# Reshaping a nanobody against a Flammeovirgaceae DUF4286 protein

The target, a DUF4286 domain-containing protein from a Flammeovirgaceae bacterium: MFVYNITFNVEPPIESEWLKWMKNEHILDILGTQHFTEYRILRLINEHPDASGTTYAVQFTATNIVHVQQYLSNQGTILQNELRAKFGEKVLSFTTLLEEI

The starting nanobody: QVQLQESGGGLVQAGGSLRLSCAASGYTLSNGLVGWYRQAPGKEREFVAAINSLGFKTYADSVKGRFTISRDNAKNTVYLQMNSLKPEDTAVYYCAARVFTPGPTRYWGQGTQVTVSS

Predicted structure:
Amino acid sequence: MFVYNITFNVEPPIESEWLKWMKNEHILDILGTQHFTEYRILRLINEHPDASGTTYAVQFTATNIVHVQQYLSNQGTILQNELRAKFGEKVLSFTTLLEEI
Amino acid sequence: QVQLQESGGGLVQAGGSLRLSCAASGYTLSNGLVGWYRQAPGKEREFVAAINSLGFKTYADSVKGRFTISRDNAKNTVYLQMNSLKPEDTAVYYCAARVFTPGPTRYWGQGTQVTVSS
């Protein structure tokens, strides 16, 4: 099993709006690409005291790495652009690809 | 050309059950993410449940364990089985389909009213 993990840092003033949009729109769009069989959303609970935002991990499970590669080379760019258009630099993110061993 | 038609709404007493149906024309529902949203008076439309083409199902926290989404591909229909209904479930329920052609497009049904009385 493979995990497409996106780590988000979200500015506090838009955190509620971002979470609502993630759960009602963006995660569903990602699941709608037909590459992933599960998702999880996790909040980092041991932030550094001087952290500027809230950190979340949003994780999508794929049965094969080719599914992740196809997502990233097709619909992934469109969906990443929608996130950036909506929230700009108030939401920062980076991705990691993980394998369940 | 994509049309979604909900049915099965109505009035039910608290603790009761309803099954909503969403039939599609002009689109094969098994090719996309299909789901249900609801909107209560004075509130924003909120996510309820969805099923993708791989059979993965997801639910809003408020309905987990009470609602079940399913699909009948032969009838091109998605169902929402709603059990243990509460007055807080009173809303207009909308079927929605998400497809990529080539960007994401969302199609909505007209809605069906569900009213849960005490």

The site centres on a target helix bearing N24, E25, L28, D29, L31, G32 and T33. A loop (Q34, F36) leads into a strand (T37, E38, Y39), and another helix contributes Q75, I78, L79 and E82. Numbering is sequential along each chain, without an antibody scheme, and mutations always refer to the nanobody.

All structures and binding effects here are computed and would need confirming by experiment. Each variant is built on and compared with the incumbent, the best design so far.

## G32R+N52D+F56Y+F100Y

Nanobody G32 grazes target Q34, N52 hydrogen-bonds to the target's L31 and F36 backbone, F56 covers its L31 and strand, and F100 rests on its T33, Q75 and L79. The variant is a far poorer predicted binder. It cannot be placed reliably, so the cause stays open.

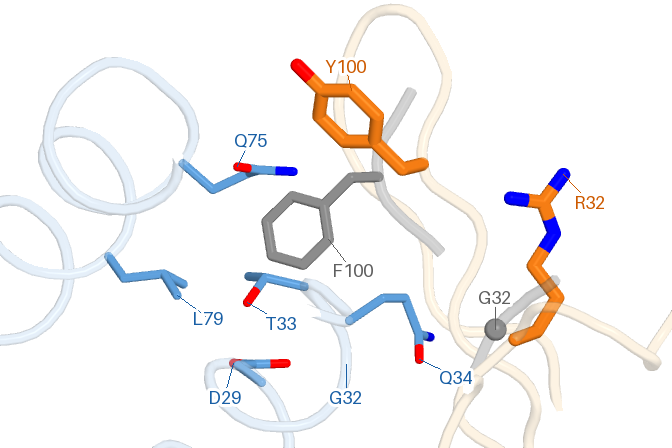
F100Y and G32R, laid onto the earlier pose, near target D29, G32, T33, Q34, Q75 and L79, with old side chains gray, new ones orange and target residues blue. Dashes in these pictures mark polar contacts in a single prediction; the text goes by what most predictions agree on, which may be fewer bonds.

## N31Y+F56N

Nanobody N31 brushes target Q34, while F56 lies across the target's L31 and strand. The modelled interaction gets weaker. No dependable pose emerges, though a small amide plausibly covers that surface less well than a ring.

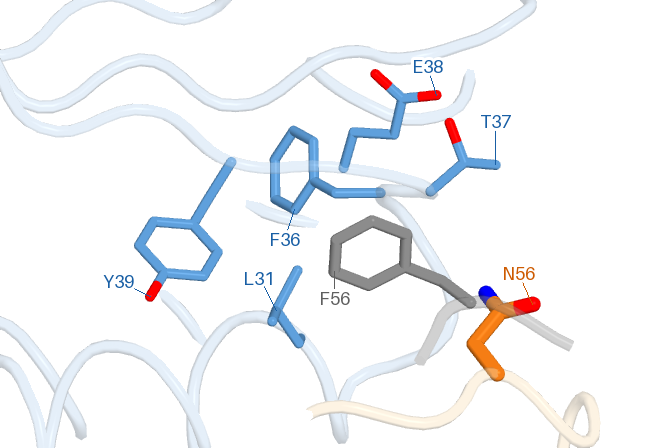
F56N beside target L31, F36, T37, E38 and Y39.

## T58F+P102G

T58 in CDR2 hardly reaches target L28 and Y39, and P102 in CDR3 skims target I78. This pair is predicted to bind far more tightly and becomes the incumbent. F58 spreads over target L31, T37, E38 and Y39, largely taking over from F56, while F100 gains target I78. The added aromatic surface is the likeliest explanation, although glycine may also let CDR3 settle.

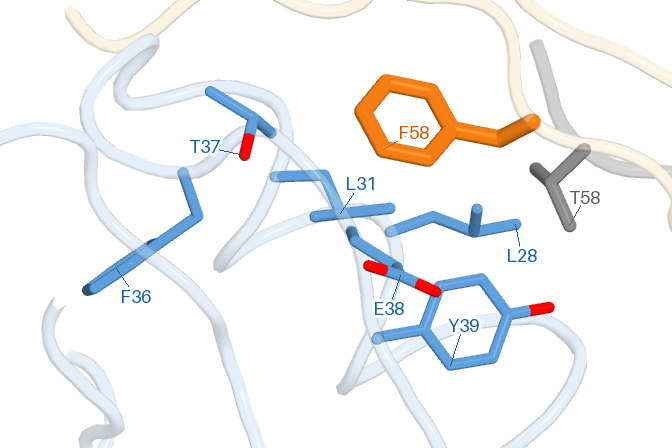
T58F with target L28, L31 and F36 through Y39.

## S53A+F56I+R98Y+R106K

S53 hydrogen-bonds to target Q34, and F56 leans on target T37. Both arginines pair with target E25 and D29, and R98 also contacts target N24 and L28. The set is predicted to be neutral, so the incumbent stays. A53 keeps its backbone bond, I56 keeps target T37, Y98 packs against target L28, and K106 holds target E25. The arginines' full set of salt bridges seems dispensable.

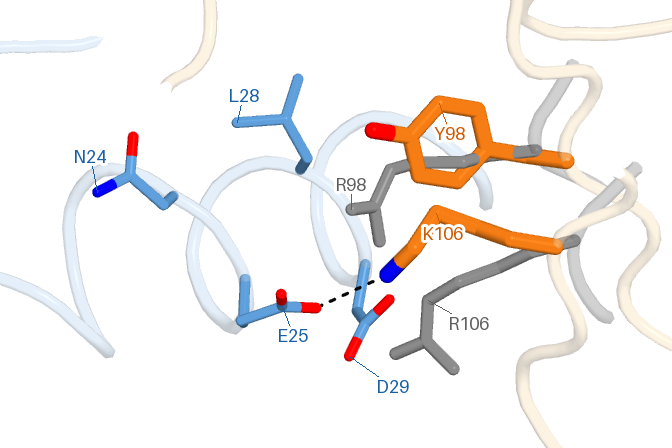
R98Y and R106K facing target N24, E25, L28 and D29.

## Y59W+F100P

Y59 just meets target Y39, and F100 nestles among target T33, Q75, I78 and L79. By the model, this variant is less likely to bind. W59 adds a backbone hydrogen bond to target Y39, but P100 makes only glancing contact, probably leaving the space between the helices underfilled.

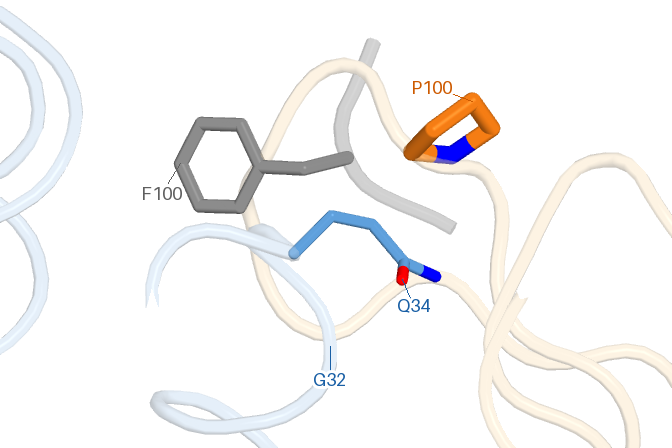
F100P near target G32 and Q34, with the old binder laid onto the new pose.

## L33R+F56N

L33 in CDR1 sits on target L28, L31 and G32, and F56 on target T37. The pair is predicted to be strongly deleterious. There is no trustworthy pose, but a charge on that nonpolar patch would presumably be costly.

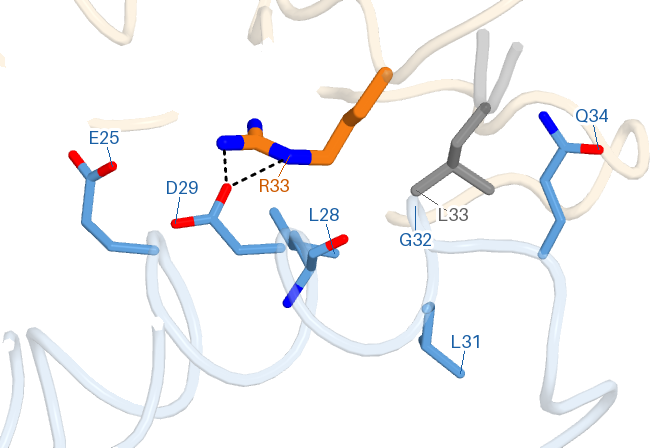
L33R among target E25, L28, D29, L31, G32 and Q34.

## N52D+S53N+Y59K+V99A

N52 bonds to the target's F36 backbone and S53 to its Q34, while Y59 and V99 graze its Y39 and G32, respectively. The result is a poorer predicted binder. N53 still bonds to target Q34, but the backbone bond at 53 goes, as does the bond from 52. Aspartate cannot donate to a carbonyl as asparagine can, which may contribute. K59 and A99 make no lasting contact.

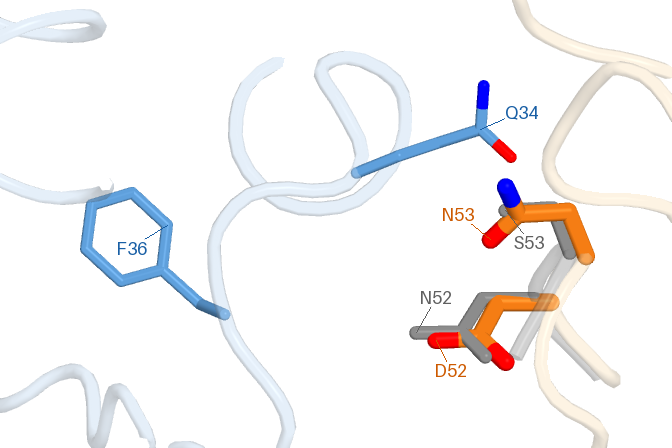
S53N and N52D next to target Q34 and F36.

## F58Y+F100W+G102M+P104H

F58 covers the target's L31 and strand, F100 spans its helices, G102 skims its I78, and P104 rests on its D29, L79 and E82. The variant is predicted to bind more weakly. Y58 and W100 retain most of the packing, Y58 bonds to the target's T37 backbone, and H104 bonds to target D29 and E82, while M102 loses touch. Backbone bonds from N52 and R98 disappear, but the contacts do not clearly explain the decline.

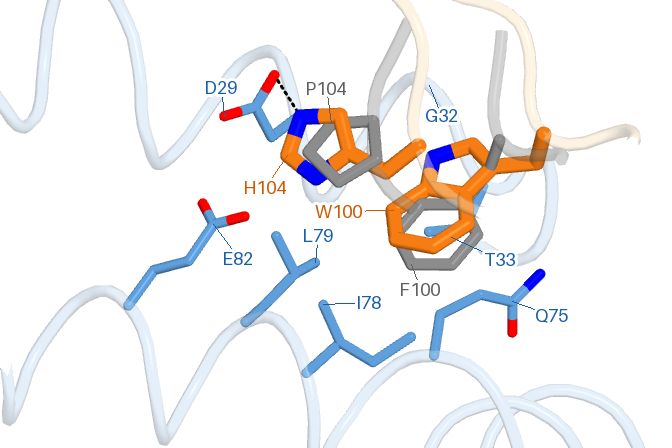
F100W and P104H with target D29, G32, T33, Q75, I78, L79 and E82.

## N31T+L33F+F56I+R106K

Nanobody N31 has no stable contact, L33 lies on target L28, L31 and G32, F56 touches target T37, and R106 pairs with target E25 and D29. The modelled interaction gets stronger, and this becomes the incumbent. T31 gains a backbone bond to target Q34, and F33 covers the leucine's patch with a broader face. I56 keeps target T37, and K106 keeps target E25. Those last two mutations appeared in a neutral variant, which points tentatively to CDR1.

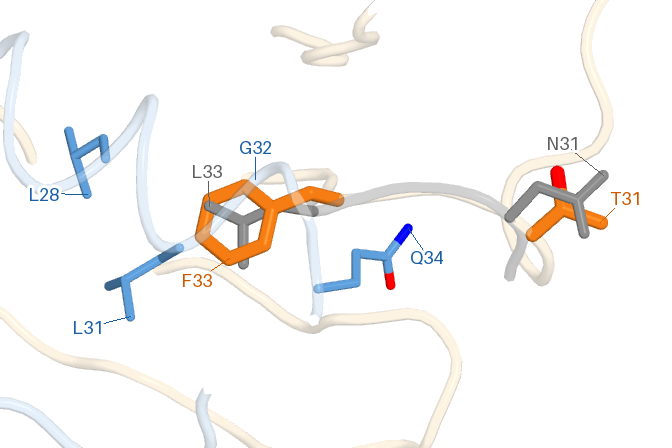
L33F and N31T against target L28, L31, G32 and Q34.

## N52F+F100N+G102E+G103M

N52 now only brushes target Q34 and F36, F100 packs between the target helices, and both glycines skim target I78. The model finds this variant much less likely to bind and gives no convincing pose. Losing the ring at 100 and stiffening CDR3 are both plausible causes.

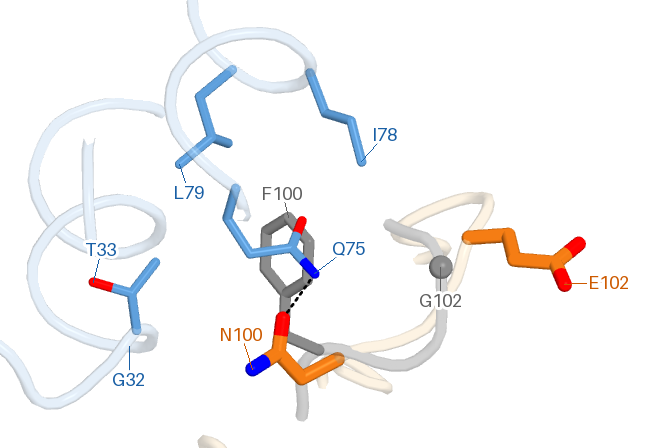
F100N and G102E near target G32, T33, Q75, I78 and L79.

## G32Y+F100Y

Nanobody G32 grazes target Q34, and F100 contacts target T33, Q75, I78 and L79. Predicted binding is about the same, and the incumbent stands. Y32 stays peripheral. Y100 bonds to the target's D29 backbone and packs on its G32, T33 and Q75, but R98 loses target N24 and E25, so gains and losses may cancel.

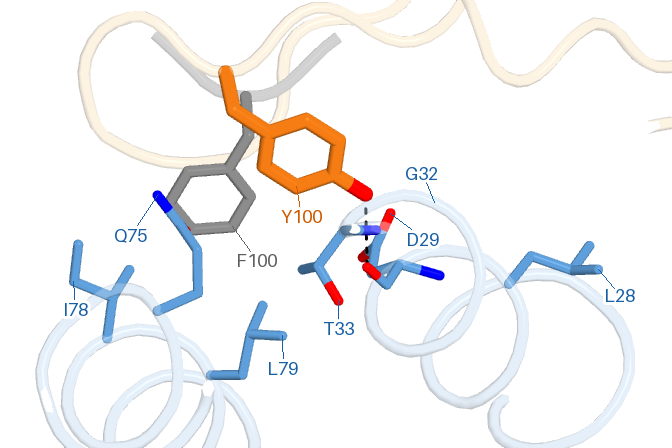
F100Y amid target L28, D29, G32, T33, Q75, I78 and L79.

## G32L+F58L+K106Q

Nanobody G32 is at the edge of target Q34, F58 lies on target L31, T37 and Y39, and K106 pairs with target E25. The modelled interaction weakens sharply. L32 changes little, L58 scarcely reaches the strand, and neutral Q106 cannot form the salt bridge. Either loss could be responsible.

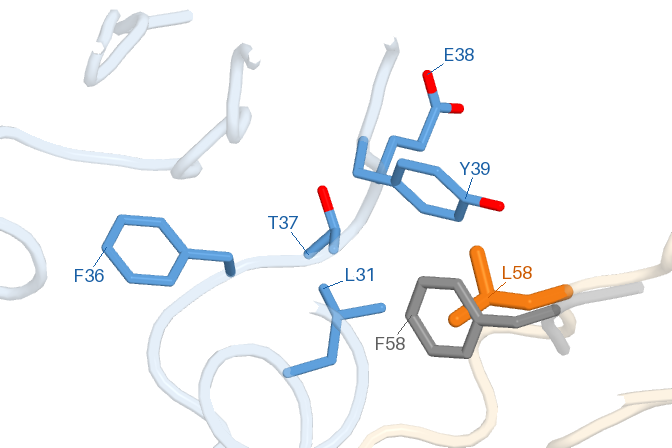
F58L over target L31, F36, T37, E38 and Y39.

## T31A+S53D

Nanobody T31 and S53 both bond to target Q34 through their backbones, S53 through its side chain too. The pair is predicted to be neutral and is not kept. Both backbone bonds survive, which probably explains why these side chains can vary.

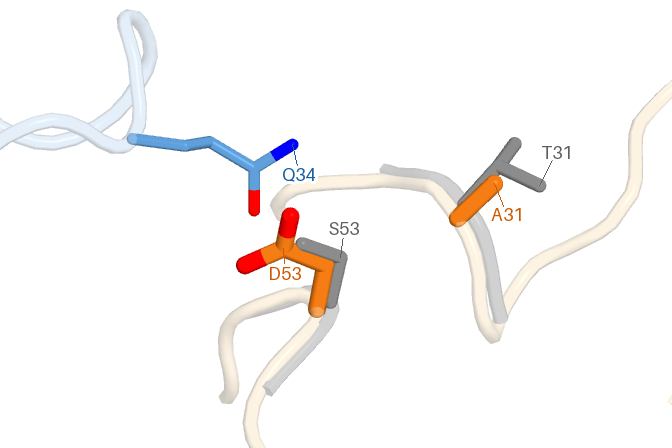
S53D and T31A around target Q34.

## F33Y+F100V+G102K

F33 covers target L28, L31 and G32, F100 bridges the target helices, and G102 skims target I78. This is a much poorer predicted binder. Y33 keeps only target G32, V100 reaches target D29, Q75 and L79 but loses T33 and I78, and K102 adds nothing. Thinner packing at both 33 and 100 is the likely cost.

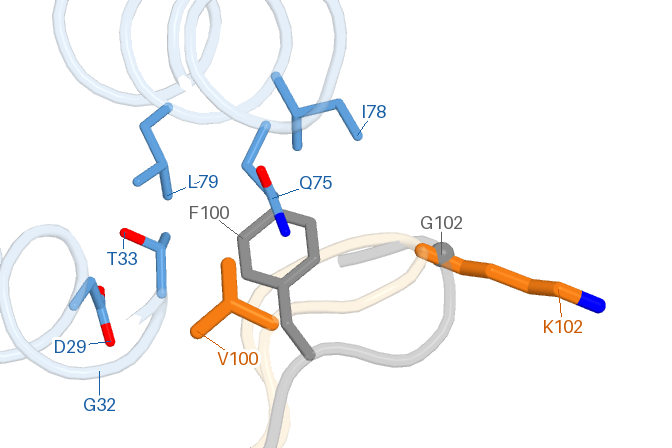
F100V and G102K with target D29, G32, T33, Q75, I78 and L79.

## G32P+F33Q+G103P+P104A

Nanobody G32 and G103 lightly touch target Q34 and I78, respectively. F33 covers the target's leucine patch, and P104 its D29, L79 and E82. The variant is predicted to bind far more weakly. Q33 bonds to the target's L28 backbone but no longer packs against that residue, A104 retains little contact, and R98 leaves target N24, E25 and L28 for E82. The new prolines may also distort the loops.

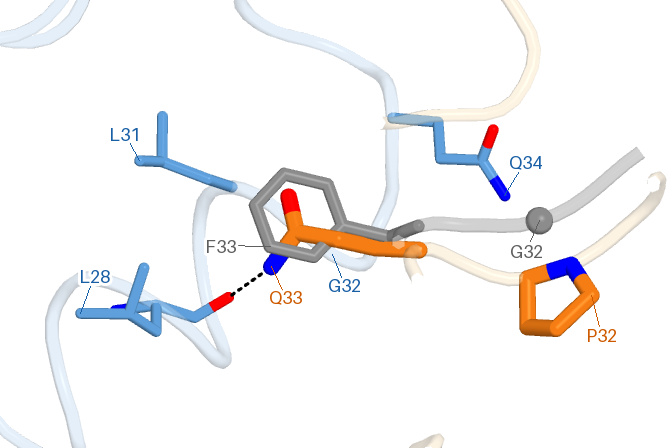
F33Q and G32P beside target L28, L31, G32 and Q34.

## F33T+F100Y

F33 rests on target L28, L31 and G32, and F100 between the target helices. By the model, binding becomes far less likely, with no reliable pose. Because F100Y was tolerated alongside G32Y, suspicion falls on the small, polar threonine.

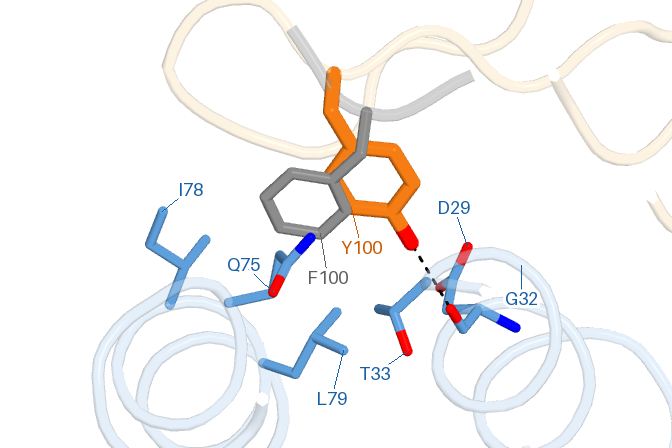
F100Y near target D29, G32, T33, Q75, I78 and L79.

## F33V+Y59F+F100I

F33 and F100 occupy the same target patches as before, and Y59 brushes target Y39. The combination is predicted to be highly deleterious and cannot be positioned with confidence. Valine and isoleucine are nonpolar, so reach and shape probably matter beyond hydrophobicity.

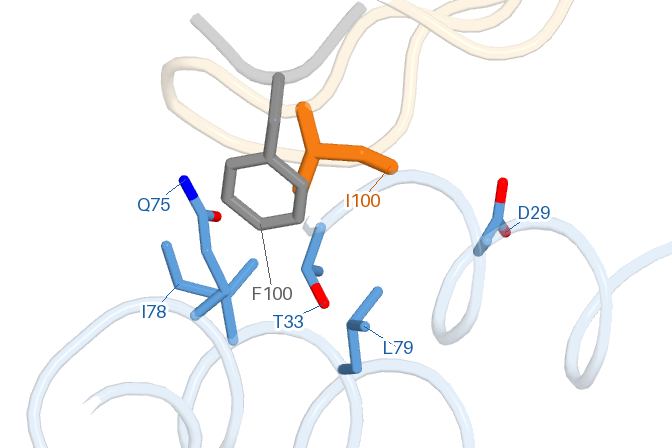
F100I with target D29, T33, Q75, I78 and L79.

## K57T+R98Y+F100Y

K57 has no persistent contact, R98 engages target N24, E25, L28 and D29, and F100 packs on target T33, Q75, I78 and L79. The variant is a better predicted binder and takes over as incumbent. T57 stays off the target, and Y98 packs against target L28. Y100 bonds to the target's D29 and T33 backbone, while K106 picks up target D29. Each tyrosine appeared separately in a neutral variant, so they may cooperate, though K57T could contribute indirectly.

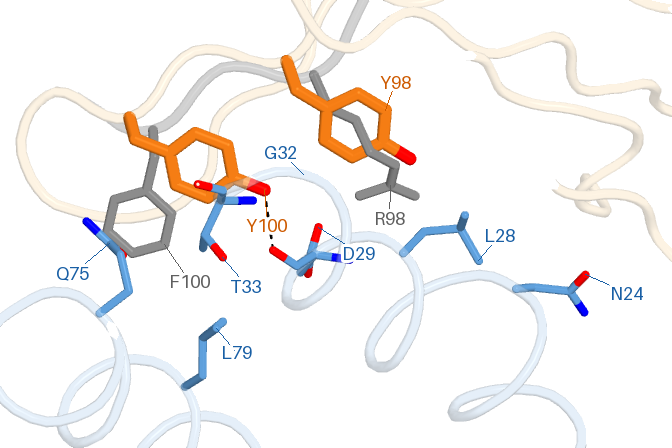
F100Y and R98Y against target N24, L28, D29, G32, T33, Q75 and L79.

## F33V+Y98H+G102Y

F33 covers target L28, L31, G32 and Q34, Y98 leans on target L28, and G102 grazes target Q75 and I78. The modelled interaction gets much weaker, and no credible pose remains. Shrinking residue 33 is again a suspect, though it is not isolated.

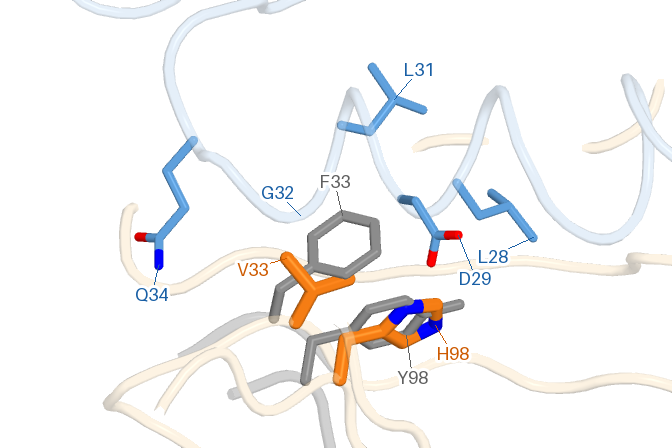
F33V and Y98H near target L28, D29, L31, G32 and Q34.

## What this target wants

The best design overall carries N31T+L33F+F56I+K57T+T58F+R98Y+F100Y+P102G+R106K and is a far better predicted binder than the start, with a confidently modelled interface.

Its sequence: QVQLQESGGGLVQAGGSLRLSCAASGYTLSTGFVGWYRQAPGKEREFVAAINSLGITFYADSVKGRFTISRDNAKNTVYLQMNSLKPEDTAVYYCAAYVYTGGPTKYWGQGTQVTVSS

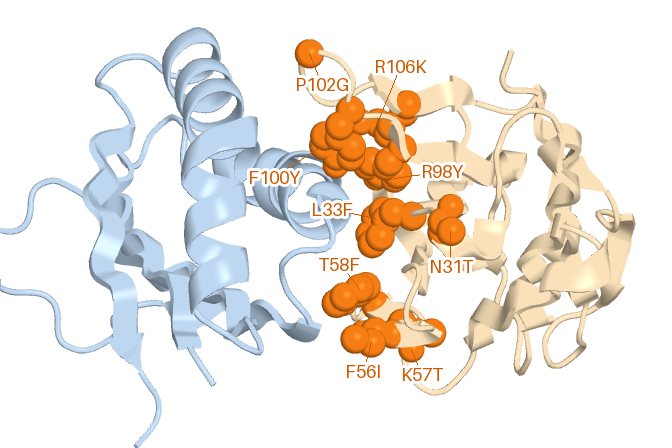
The final complex, with the target pale blue, the nanobody pale orange and side chains that differ from the start as orange spheres.

The predictions favor broad side chains over the target's exposed helix and neighbouring strand. Nanobody position 33 does best with phenylalanine on target L28, L31 and G32, with leucine also workable. Position 58 favors phenylalanine across target L31, T37 and Y39. Position 100 suits phenylalanine or tyrosine between the helices, with tyrosine adding hydrogen bonds to the target backbone.

Around that core, the model favors tyrosine at 98 on target L28, a positive charge at 106 for target E25 and D29, proline at 104 and a nonpolar residue at 56. Positions 31 and 53 hold target Q34 largely through backbone bonds and tolerate some variety.

The predictions argue against small or polar residues at 33, non-aromatic residues at 58 or 100, and bulk in place of the glycines at 102 and 103. Extra hydrogen bonds do not by themselves ensure a better prediction. Since every variant combines mutations, these preferences are inferred from patterns across the run.